Design review: a helical minibinder against crystallin gamma S

The target is crystallin gamma S, a structural protein of the eye lens; the chain used may be a single domain of it.

Target sequence: ISVTPYCSGAHYQHRIQIFEKGDFGGQMYESTEDCPSVMDEFHIREIHACKVLEGAWVFYEHPNFRGRQYLLEKGEYRKPVDWGAVSPTVQSFRCIVE
Starting binder, 92 residues: GDRRIFRIIGTLFEGMFRELREAFKKGDKEKARELMKDYLEENKRVFTRFYKKYGPALIEVFKYKFKKLADEEDRDYVDEMIQIFQEFFRQQ

A model of the two together, with the target as the first chain:
């Protein structure tokens, strides 16, 4: 069986866009891999909206995938209540890998 | 079964299994029970939403993963932990 390496963009089965403000407002950031510290990578403490473009993801309230967590499947989330949260605090997130 | 469910459970419960494994190594059964109850309660919104979507499959995958945590000597305690997990979702 021949295994051809997937091209860079085609190897990513996970893609998420996060937004500083609700309804997809403010600065947008995109990630295709785990983020153990949202503050370190994006310099924000809160996520107010997001678009899950590929795969499923988990948001965590603390860094390093700790604390209260929320499952996000493919779709659009205009505010934290759309992923089940009462607070916009998200300090890490990661892919659910296959 | 659906491999996606298995992977979702693996990610959502990774922290719990890590802490339970440590408690089992120390033989601290009361700590393990408290850790699981606290974890389930802290995350009950996501677990309840997931349970409503996947139902019994969640329970069966959890039973499988839980039995992998401990040696045969701890089997009765693992059964107790499985029962706590099942009762939690019956009450939701």
């Amino acid at each position: 069986i021949s295994v051809t390496p997937y091209c860079s963009g085609a190897h990513y089965q996970h893609r998420i866009q996060i937004f500083e403000k609700g309804d997809f407002g403010g600065q947008m950031y995109e990630s295709t891999e785990d983020c153990p510290s949202v503050m370190d990578e994006f310099h924000i403490r809160e996520i107010h909206a997001c678009k899950v473009l590929e795969g499923a993801w988990v948001f965590y309230e603390h860094p390093n995938f700790r604390g209260r967590q929320y499952l996000l499947e493919k779709g659009e989330y205009r505010k934290p209540v759309d992923w089940g949260a009462v607070s916009p605090t998200v300090q890490s997130f990661r892919c659910i890998v296959e | 079964g659906d491999r996606r469910i298995f992977r979702i459970i693996g990610t959502l419960f990774e922290g719990m299994f890590r802490e339970l494994r440590e408690a089992f190594k120390k033989g601290d059964k009361e700590k393990a029970r408290e850790l699981m109850k606290d974890y389930l309660e802290e995350n009950k919104r996501v677990f309840t939403r997931f349970y409503k979507k996947y139902g019994p499959a969640l329970i069966e995958v959890f039973k499988y993963k839980f039995k992998k945590l401990a040696d045969e000597e701890d089997r009765d305690y693992v059964d107790e932990m499985i029962q706590i997990f099942q009762e939690f979702f019956r009450q939701q």

Everything reported here, structures and outcomes alike, was computed by a model judging the interface, and nothing was measured.

The site on the target mixes three kinds of surface. Val58, Tyr60, Leu71 and Ile96 offer nonpolar and aromatic contact, with Phe65 nearby in a loop. Arg66, Arg68 and Arg94 bring positive charge, while Glu73 and Glu98 bring negative charge. The starting binder met this surface with two helices. From helix 1, Ile8, Thr11 and Leu12 lay against the nonpolar part, Arg4 paired with target Glu73, and Glu14 paired with target Arg94. From helix 2, Val46 and Phe50 covered target Leu71, and Lys53 also paired with Glu73. Each round below was compared with the parent sequence, meaning the best design so far.

1. Round 1 combined Arg7 to Lys and Thr11 to Glu in helix 1. Arg7 had packed against target Val97 and Glu98; Thr11 had rested on Arg94 and Ile96, with a backbone hydrogen bond to Arg94. Recognition of the target was predicted to be far poorer than in the parent sequence, which was kept. The new contacts could not be placed reliably. A charged Glu11 beside nonpolar Ile96 may be part of the problem, but the pair was not separated.

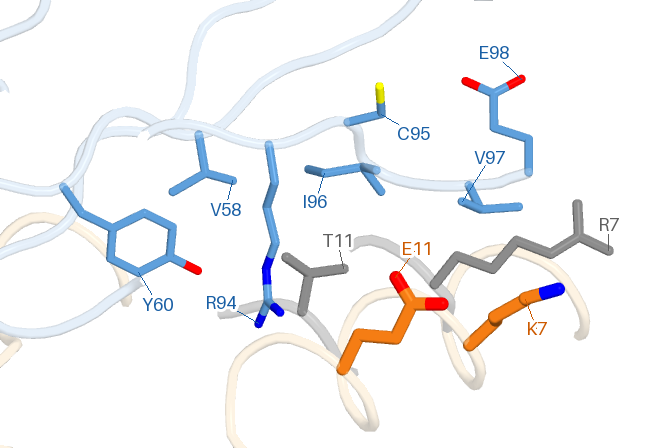
Arg7 to Lys and Thr11 to Glu, near target Arg94, Ile96, Val97 and Glu98, with the old side chains in gray, the new ones in orange and the target's residues in blue. Throughout, dashed lines are the polar contacts of just the one model drawn; the discussion ignores those that don't recur across predictions.

2. Round 2 paired Leu12 to Trp in helix 1 with Val46 to Thr in helix 2. Leu12 had packed on target Val58 and Gln69, and its backbone bonded to Gln69; Val46 had covered Gln69, Tyr70 and Leu71. The model suggested that this pair left affinity for the target much lower than before, and the parent sequence stood. No dependable contacts were predicted for either new residue. Trp12 may simply be too large for the space Leu12 filled.

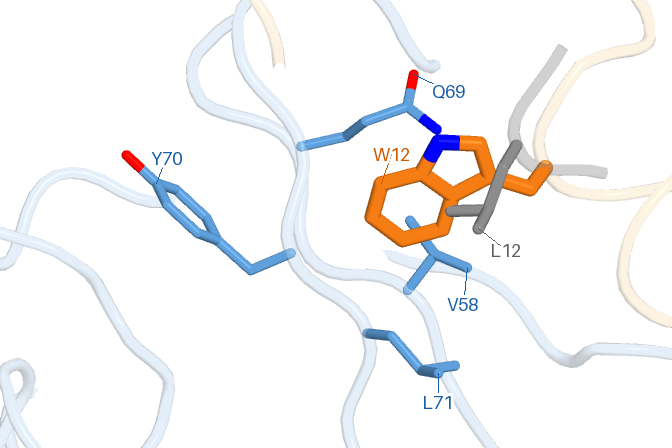
Leu12 to Trp, near target Val58, Gln69, Tyr70 and Leu71.

3. Round 3 was a single replacement, Glu14 to Ser in helix 1. Glu14 had formed a salt bridge with target Arg94. The modeled complex showed impaired binding, a plain loss, and the parent sequence was retained. Ser14 had no reliably predicted contact. It carries no charge to offer Arg94, which probably accounts for the loss.

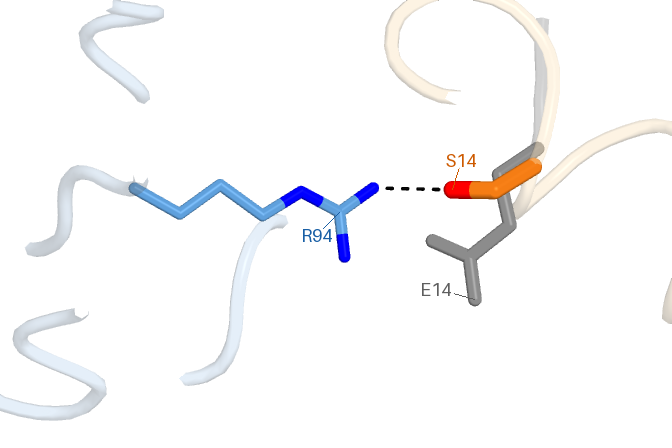
Glu14 to Ser, near target Arg94.

4. Round 4 tested Val46 to Ala alone. Val46, in helix 2, had packed on target Gln69, Tyr70 and Leu71. With Ala46, the binder was predicted to bind the target much less tightly, so the parent sequence did not change. The contacts of Ala46 were too uncertain to read. The likely reason is lost nonpolar bulk over Leu71.

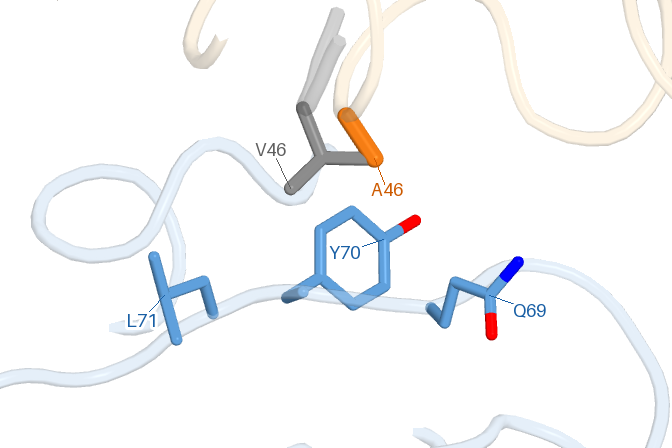
Val46 to Ala, near target Gln69, Tyr70 and Leu71.

5. Round 5 tested Thr11 to Ala alone. Thr11 had packed on target Arg94 and Ile96 and made its backbone hydrogen bond to Arg94. The modeled complex suggested that the replacement, versus the parent sequence, greatly loosened binding to the target, and it was dropped. No trustworthy contact was predicted for Ala11. Its smaller side chain probably fills less of the space beside Arg94 and Ile96.

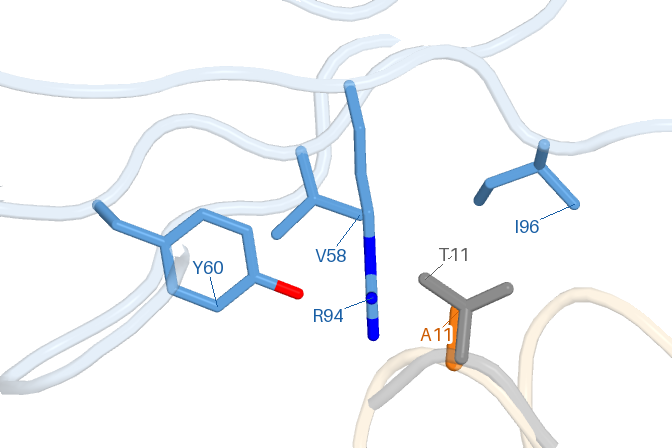
Thr11 to Ala, near target Val58, Tyr60, Arg94 and Ile96.

6. Round 6 made three replacements: Glu14 to His, Arg18 to Leu and Arg45 to Pro. Glu14 had its salt bridge with target Arg94, Arg18 sat near the like charge of Arg66, and Arg45, in helix 2, grazed Gly84 and Val86. Recognition of the target was predicted to be far poorer than in the parent sequence, which remained in place. None of the three new residues had a clear predicted contact. Proline often disturbs a helix, so Pro45 is a reasonable suspect, though an unproven one.

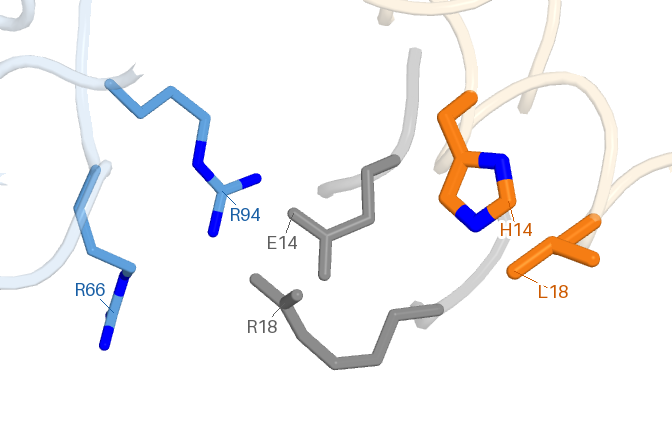
Glu14 to His and Arg18 to Leu, near target Arg66 and Arg94.

7. Round 7 combined Arg7 to Ala and Glu19 to Asp, both in helix 1. Arg7 had packed on target Val97 and Glu98; Glu19 had only brushed Arg66. The model suggested that the pair left affinity for the target higher than before, and it became the new parent sequence. Ala7 kept contact with Glu98 alone, and Asp19 had no lasting contact. Elsewhere, Thr11 reached target Val58, and the Arg45 side chain bonded to the backbone of Gly84. The contacts at the edited positions do not explain the gain.

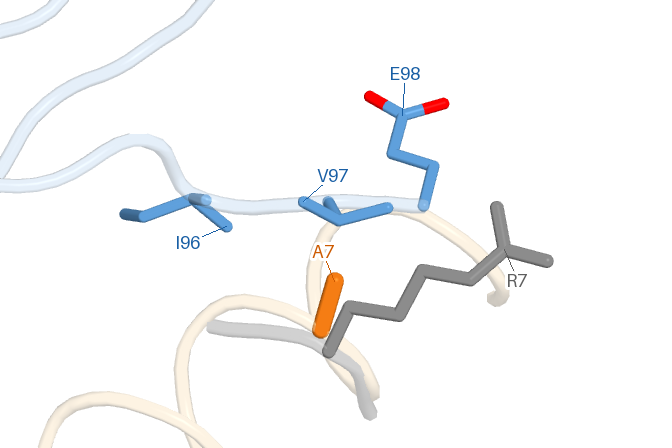
Arg7 to Ala, near target Ile96, Val97 and Glu98.

8. Round 8 made three replacements: Ala7 to Ile, Arg45 to His and Lys53 to Arg. Ala7 had packed on target Glu98, Arg45 had bonded to the backbone of Gly84, and Lys53 had paired with Glu73. Following these changes, the modeled complex showed strongly impaired binding, and the parent sequence was kept. The new contacts were left unresolved. A bulky nonpolar Ile7 next to charged Glu98 may be a poor match, but any of the three could be responsible.

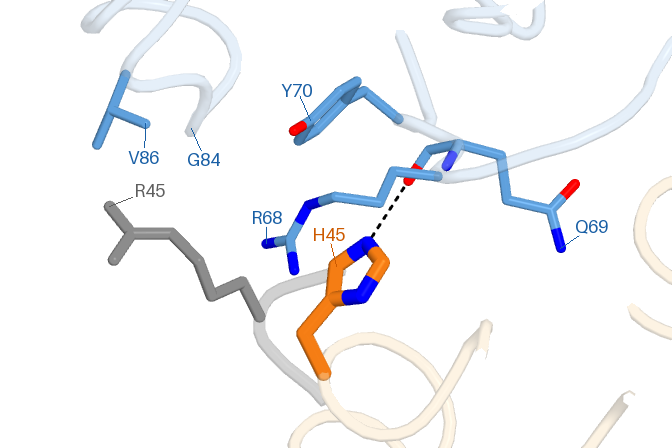
Arg45 to His, near target Arg68, Gln69, Tyr70, Gly84 and Val86.

9. Round 9 joined Arg4 to His with Leu12 to Val, both in helix 1. In this parent sequence Arg4 packed on target Glu98 and formed a salt bridge with it, while Leu12 packed on Val58 and bonded through its backbone to Gln69. With both changes, the binder was predicted to bind the target much less tightly, and neither was carried forward. No firm contacts were predicted for His4 or Val12. Histidine is usually a weaker positive partner than arginine, which may have cost the pairing with Glu98.

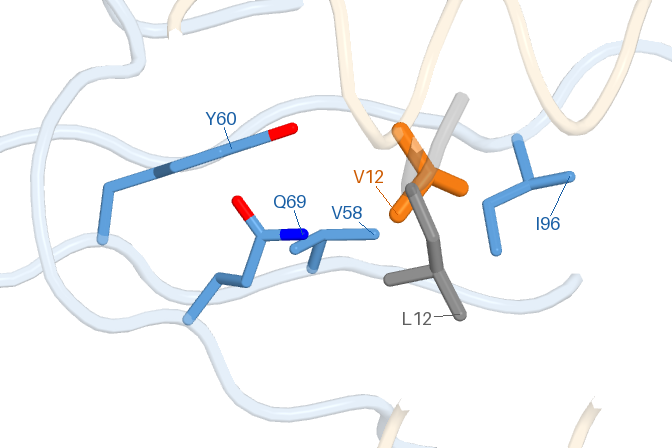
Leu12 to Val, near target Val58, Tyr60, Gln69 and Ile96.

10. Round 10 joined Leu12 to Ile with Tyr39 to Asn. Leu12 had packed on target Val58 and bonded through its backbone to Gln69; Tyr39, in helix 2, had also hydrogen-bonded to Gln69. The modeled complex suggested that the pair, versus the parent sequence, did not noticeably change binding to the target, and the parent sequence stayed. Ile12 kept only the backbone bond, Asn39 had no lasting contact, and Thr11 lost Val58. The lost contacts evidently carried little net weight in the prediction.

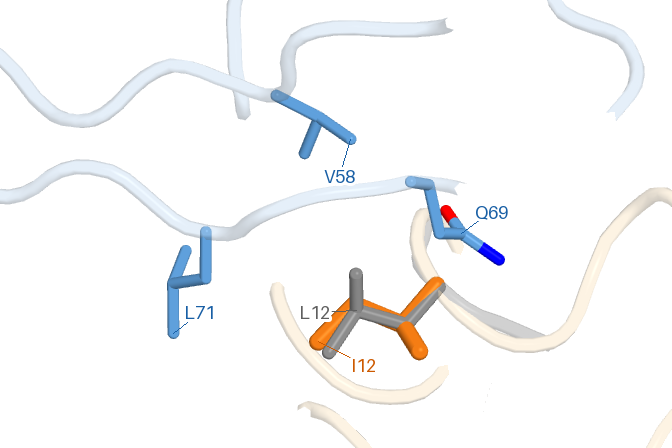
Leu12 to Ile, near target Val58, Gln69 and Leu71.

11. Round 11 joined Gly15 to Pro in helix 1 with Arg49 to Lys in helix 2. Gly15 had no lasting target contact, and Arg49 only skimmed Trp83 and Gly84. Recognition of the target was predicted to be improved over the parent sequence, and both replacements were carried forward. Pro15 came lightly against target Tyr60, Phe65, Arg66 and Arg94, while Lys49 touched nothing steadily and Thr11 lost Val58. The nonpolar ring of Pro15 may suit the aromatic residues nearby, though the two changes were not tested apart.

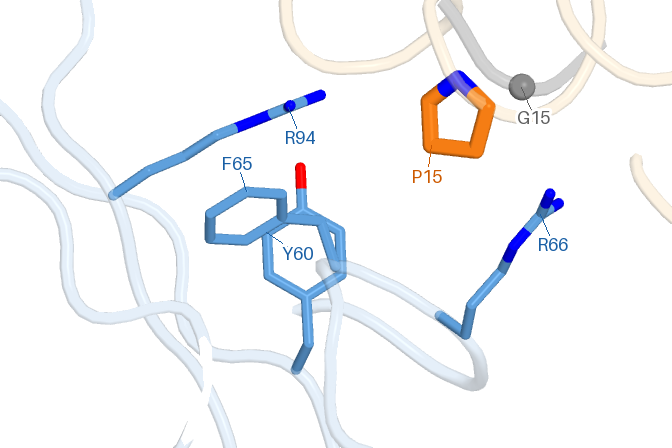
Gly15 to Pro, near target Tyr60, Phe65, Arg66 and Arg94.

12. Round 12 joined Ile8 to Leu with Leu12 to Tyr, both in helix 1. Ile8 had packed on target Leu71 and Ile96; Leu12 had packed on Val58 and Gln69, with its backbone bonded to Gln69. The model suggested that the pair left affinity for the target lower than before, and the parent sequence was retained. Tyr12 actually gained contacts with Tyr70 and Leu71 and a side-chain bond to the backbone of Gln69. Leu8, however, kept only Ile96, and Arg4 lost its salt bridge with Glu73 while Lys49 gained one. The added contacts at position 12 evidently did not make up for the rest.

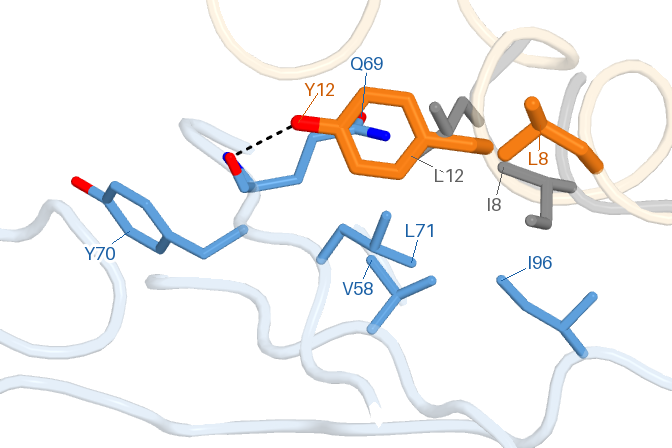
Ile8 to Leu and Leu12 to Tyr, near target Val58, Gln69, Tyr70, Leu71 and Ile96.

13. Round 13 made three replacements: Arg18 to Glu in helix 1, and Glu42 to Met and Lys53 to Gln in helix 2. Arg18 had faced the like charges of target Arg66 and Arg94. Glu42 had packed on Gly67 and Arg68, with a backbone hydrogen bond to Arg68, and Lys53 had no lasting contact. Following these changes, the modeled complex showed improved binding and became the parent sequence. Glu18 formed a salt bridge with Arg66, Met42 kept its packing, Gln53 touched nothing steadily, and Pro15 settled more firmly on Tyr60 and Arg66. The backbone bond from Thr11 and the salt bridge from Glu14, both to Arg94, were lost. Turning repulsion into attraction at position 18 is the likeliest help, but it was not isolated.

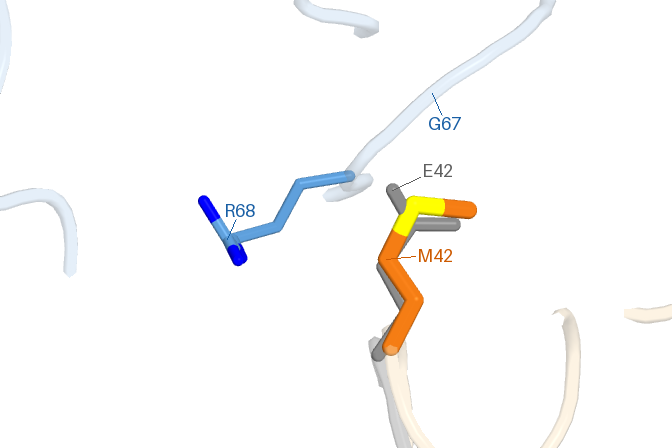
Glu42 to Met, near target Gly67 and Arg68.

14. Round 14 joined Leu12 to Ile with Pro15 to Lys in helix 1. Leu12 had packed on target Val58 and Gln69 and bonded through its backbone to Gln69; Pro15 had packed on Tyr60, Phe65 and Arg66. With both changes, the binder was predicted to bind the target much less tightly, and the parent sequence held. The new contacts could not be trusted. Lys15 puts a positive charge close to Arg66, a plausible cause.

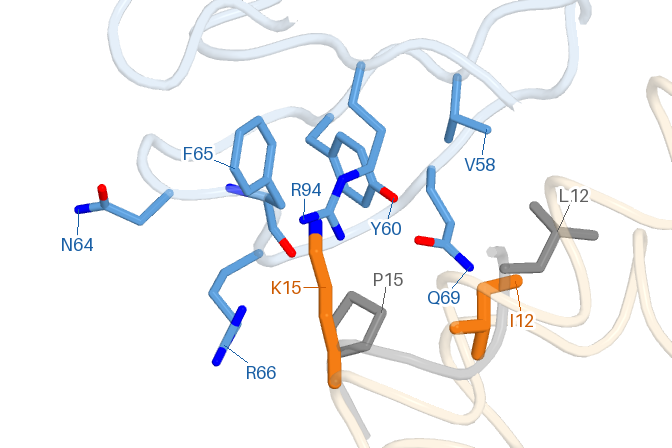
Leu12 to Ile and Pro15 to Lys, laid onto the earlier design's pose, near target Val58, Tyr60, Phe65, Arg66, Gln69 and Arg94.

15. Round 15 joined Leu12 to Asp with Glu18 to Trp. Leu12 had the same contacts with target Val58 and Gln69, and Glu18 had its salt bridge with Arg66. The modeled complex suggested that the pair, versus the parent sequence, greatly loosened binding to the target, so neither was kept. Neither new residue had a settled predicted position. A charged Asp12 against nonpolar Val58 is an unfavorable match, and may explain much of the loss.

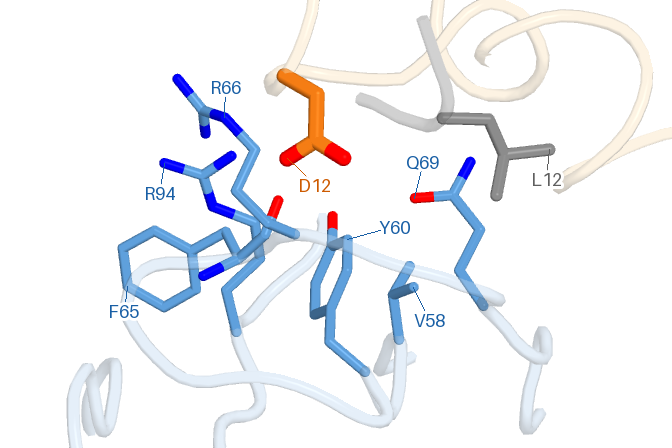
Leu12 to Asp, laid onto the earlier design's pose, near target Val58, Tyr60, Phe65, Arg66, Gln69 and Arg94.

16. Round 16 joined Ala7 to Asn with Pro15 to Asp. Ala7 had packed on target Glu98, and Pro15 on Tyr60, Phe65 and Arg66. Recognition of the target was predicted to be far poorer than in the parent sequence, which was kept. No contact could be assigned with confidence. Asp15 could in principle attract Arg66, so the loss hints that a nonpolar residue matters more here, beside Tyr60 and Phe65.

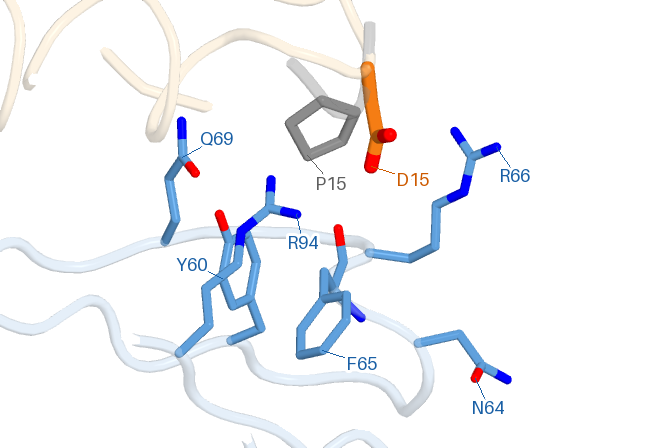
Pro15 to Asp, near target Tyr60, Phe65, Arg66, Gln69 and Arg94.

17. Round 17 was a single replacement, Ile59 to Ser in helix 2. Ile59 had no lasting contact with the target. The model suggested that this change left affinity for the target higher than before, and it entered the parent sequence. Ser59 did not touch the target either, so the contacts do not explain the gain.

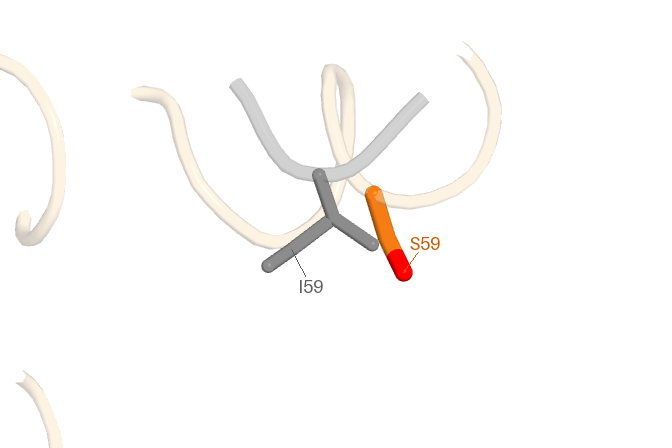
Ile59 to Ser, with no target residue close enough to be drawn.

The parent sequence after round 17 was the best of the whole series, and it was predicted to bind far better than the starting binder.

Best design: GDRRIFAIIGTLFEPMFEDLREAFKKGDKEKARELMKDYLEMNKRVFTKFYKQYGPALSEVFKYKFKKLADEEDRDYVDEMIQIFQEFFRQQ

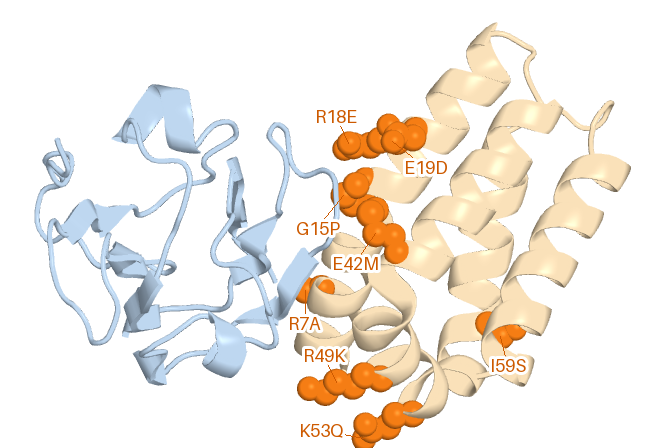
The whole final complex, with the target in pale blue, the binder in pale orange and the side chains that differ from the start shown as orange spheres.

What this target wants from a binder, as far as the predictions go, is a nonpolar core with well-placed charge around it. In the core, Ile8 and Phe50 cover target Leu71, Ile8 and Thr11 meet Ile96, and Leu12 packs on Val58 and Gln69. The predictions favor keeping Thr11, since Ala alone cost a great deal. They favor Leu12 too: Ile was tolerated once, alongside another change, but Trp, Val, Tyr and Asp all came with losses. Val46 should also stay, because Ala alone was costly, even though its contact is not among the steady ones in the final complex.

Around the core, the predictions favor negative charge facing the target's arginines. In the final complex, Glu18 and Asp19 both pair with Arg66. Glu14 is worth keeping, since Ser alone weakened the prediction, although its bond to Arg94 vanished in a later, better design. Arg4 suits Glu73 and Glu98. Position 15 appears to want a nonpolar residue such as proline, as both charged versions came with large losses. Met42 packs on Gly67 and Arg68, and Ala7 on Glu98; both arrived in favorable combinations, so their own shares are unknown.

The predictions advise against charge or excess bulk at position 12, positive charge facing Arg66, and proline at position 45. The warning about position 45 is tentative, since proline was tried there only alongside other changes. Finally, Ser59 is a reminder that a position far from the target can still shift the prediction, for reasons the contacts do not show.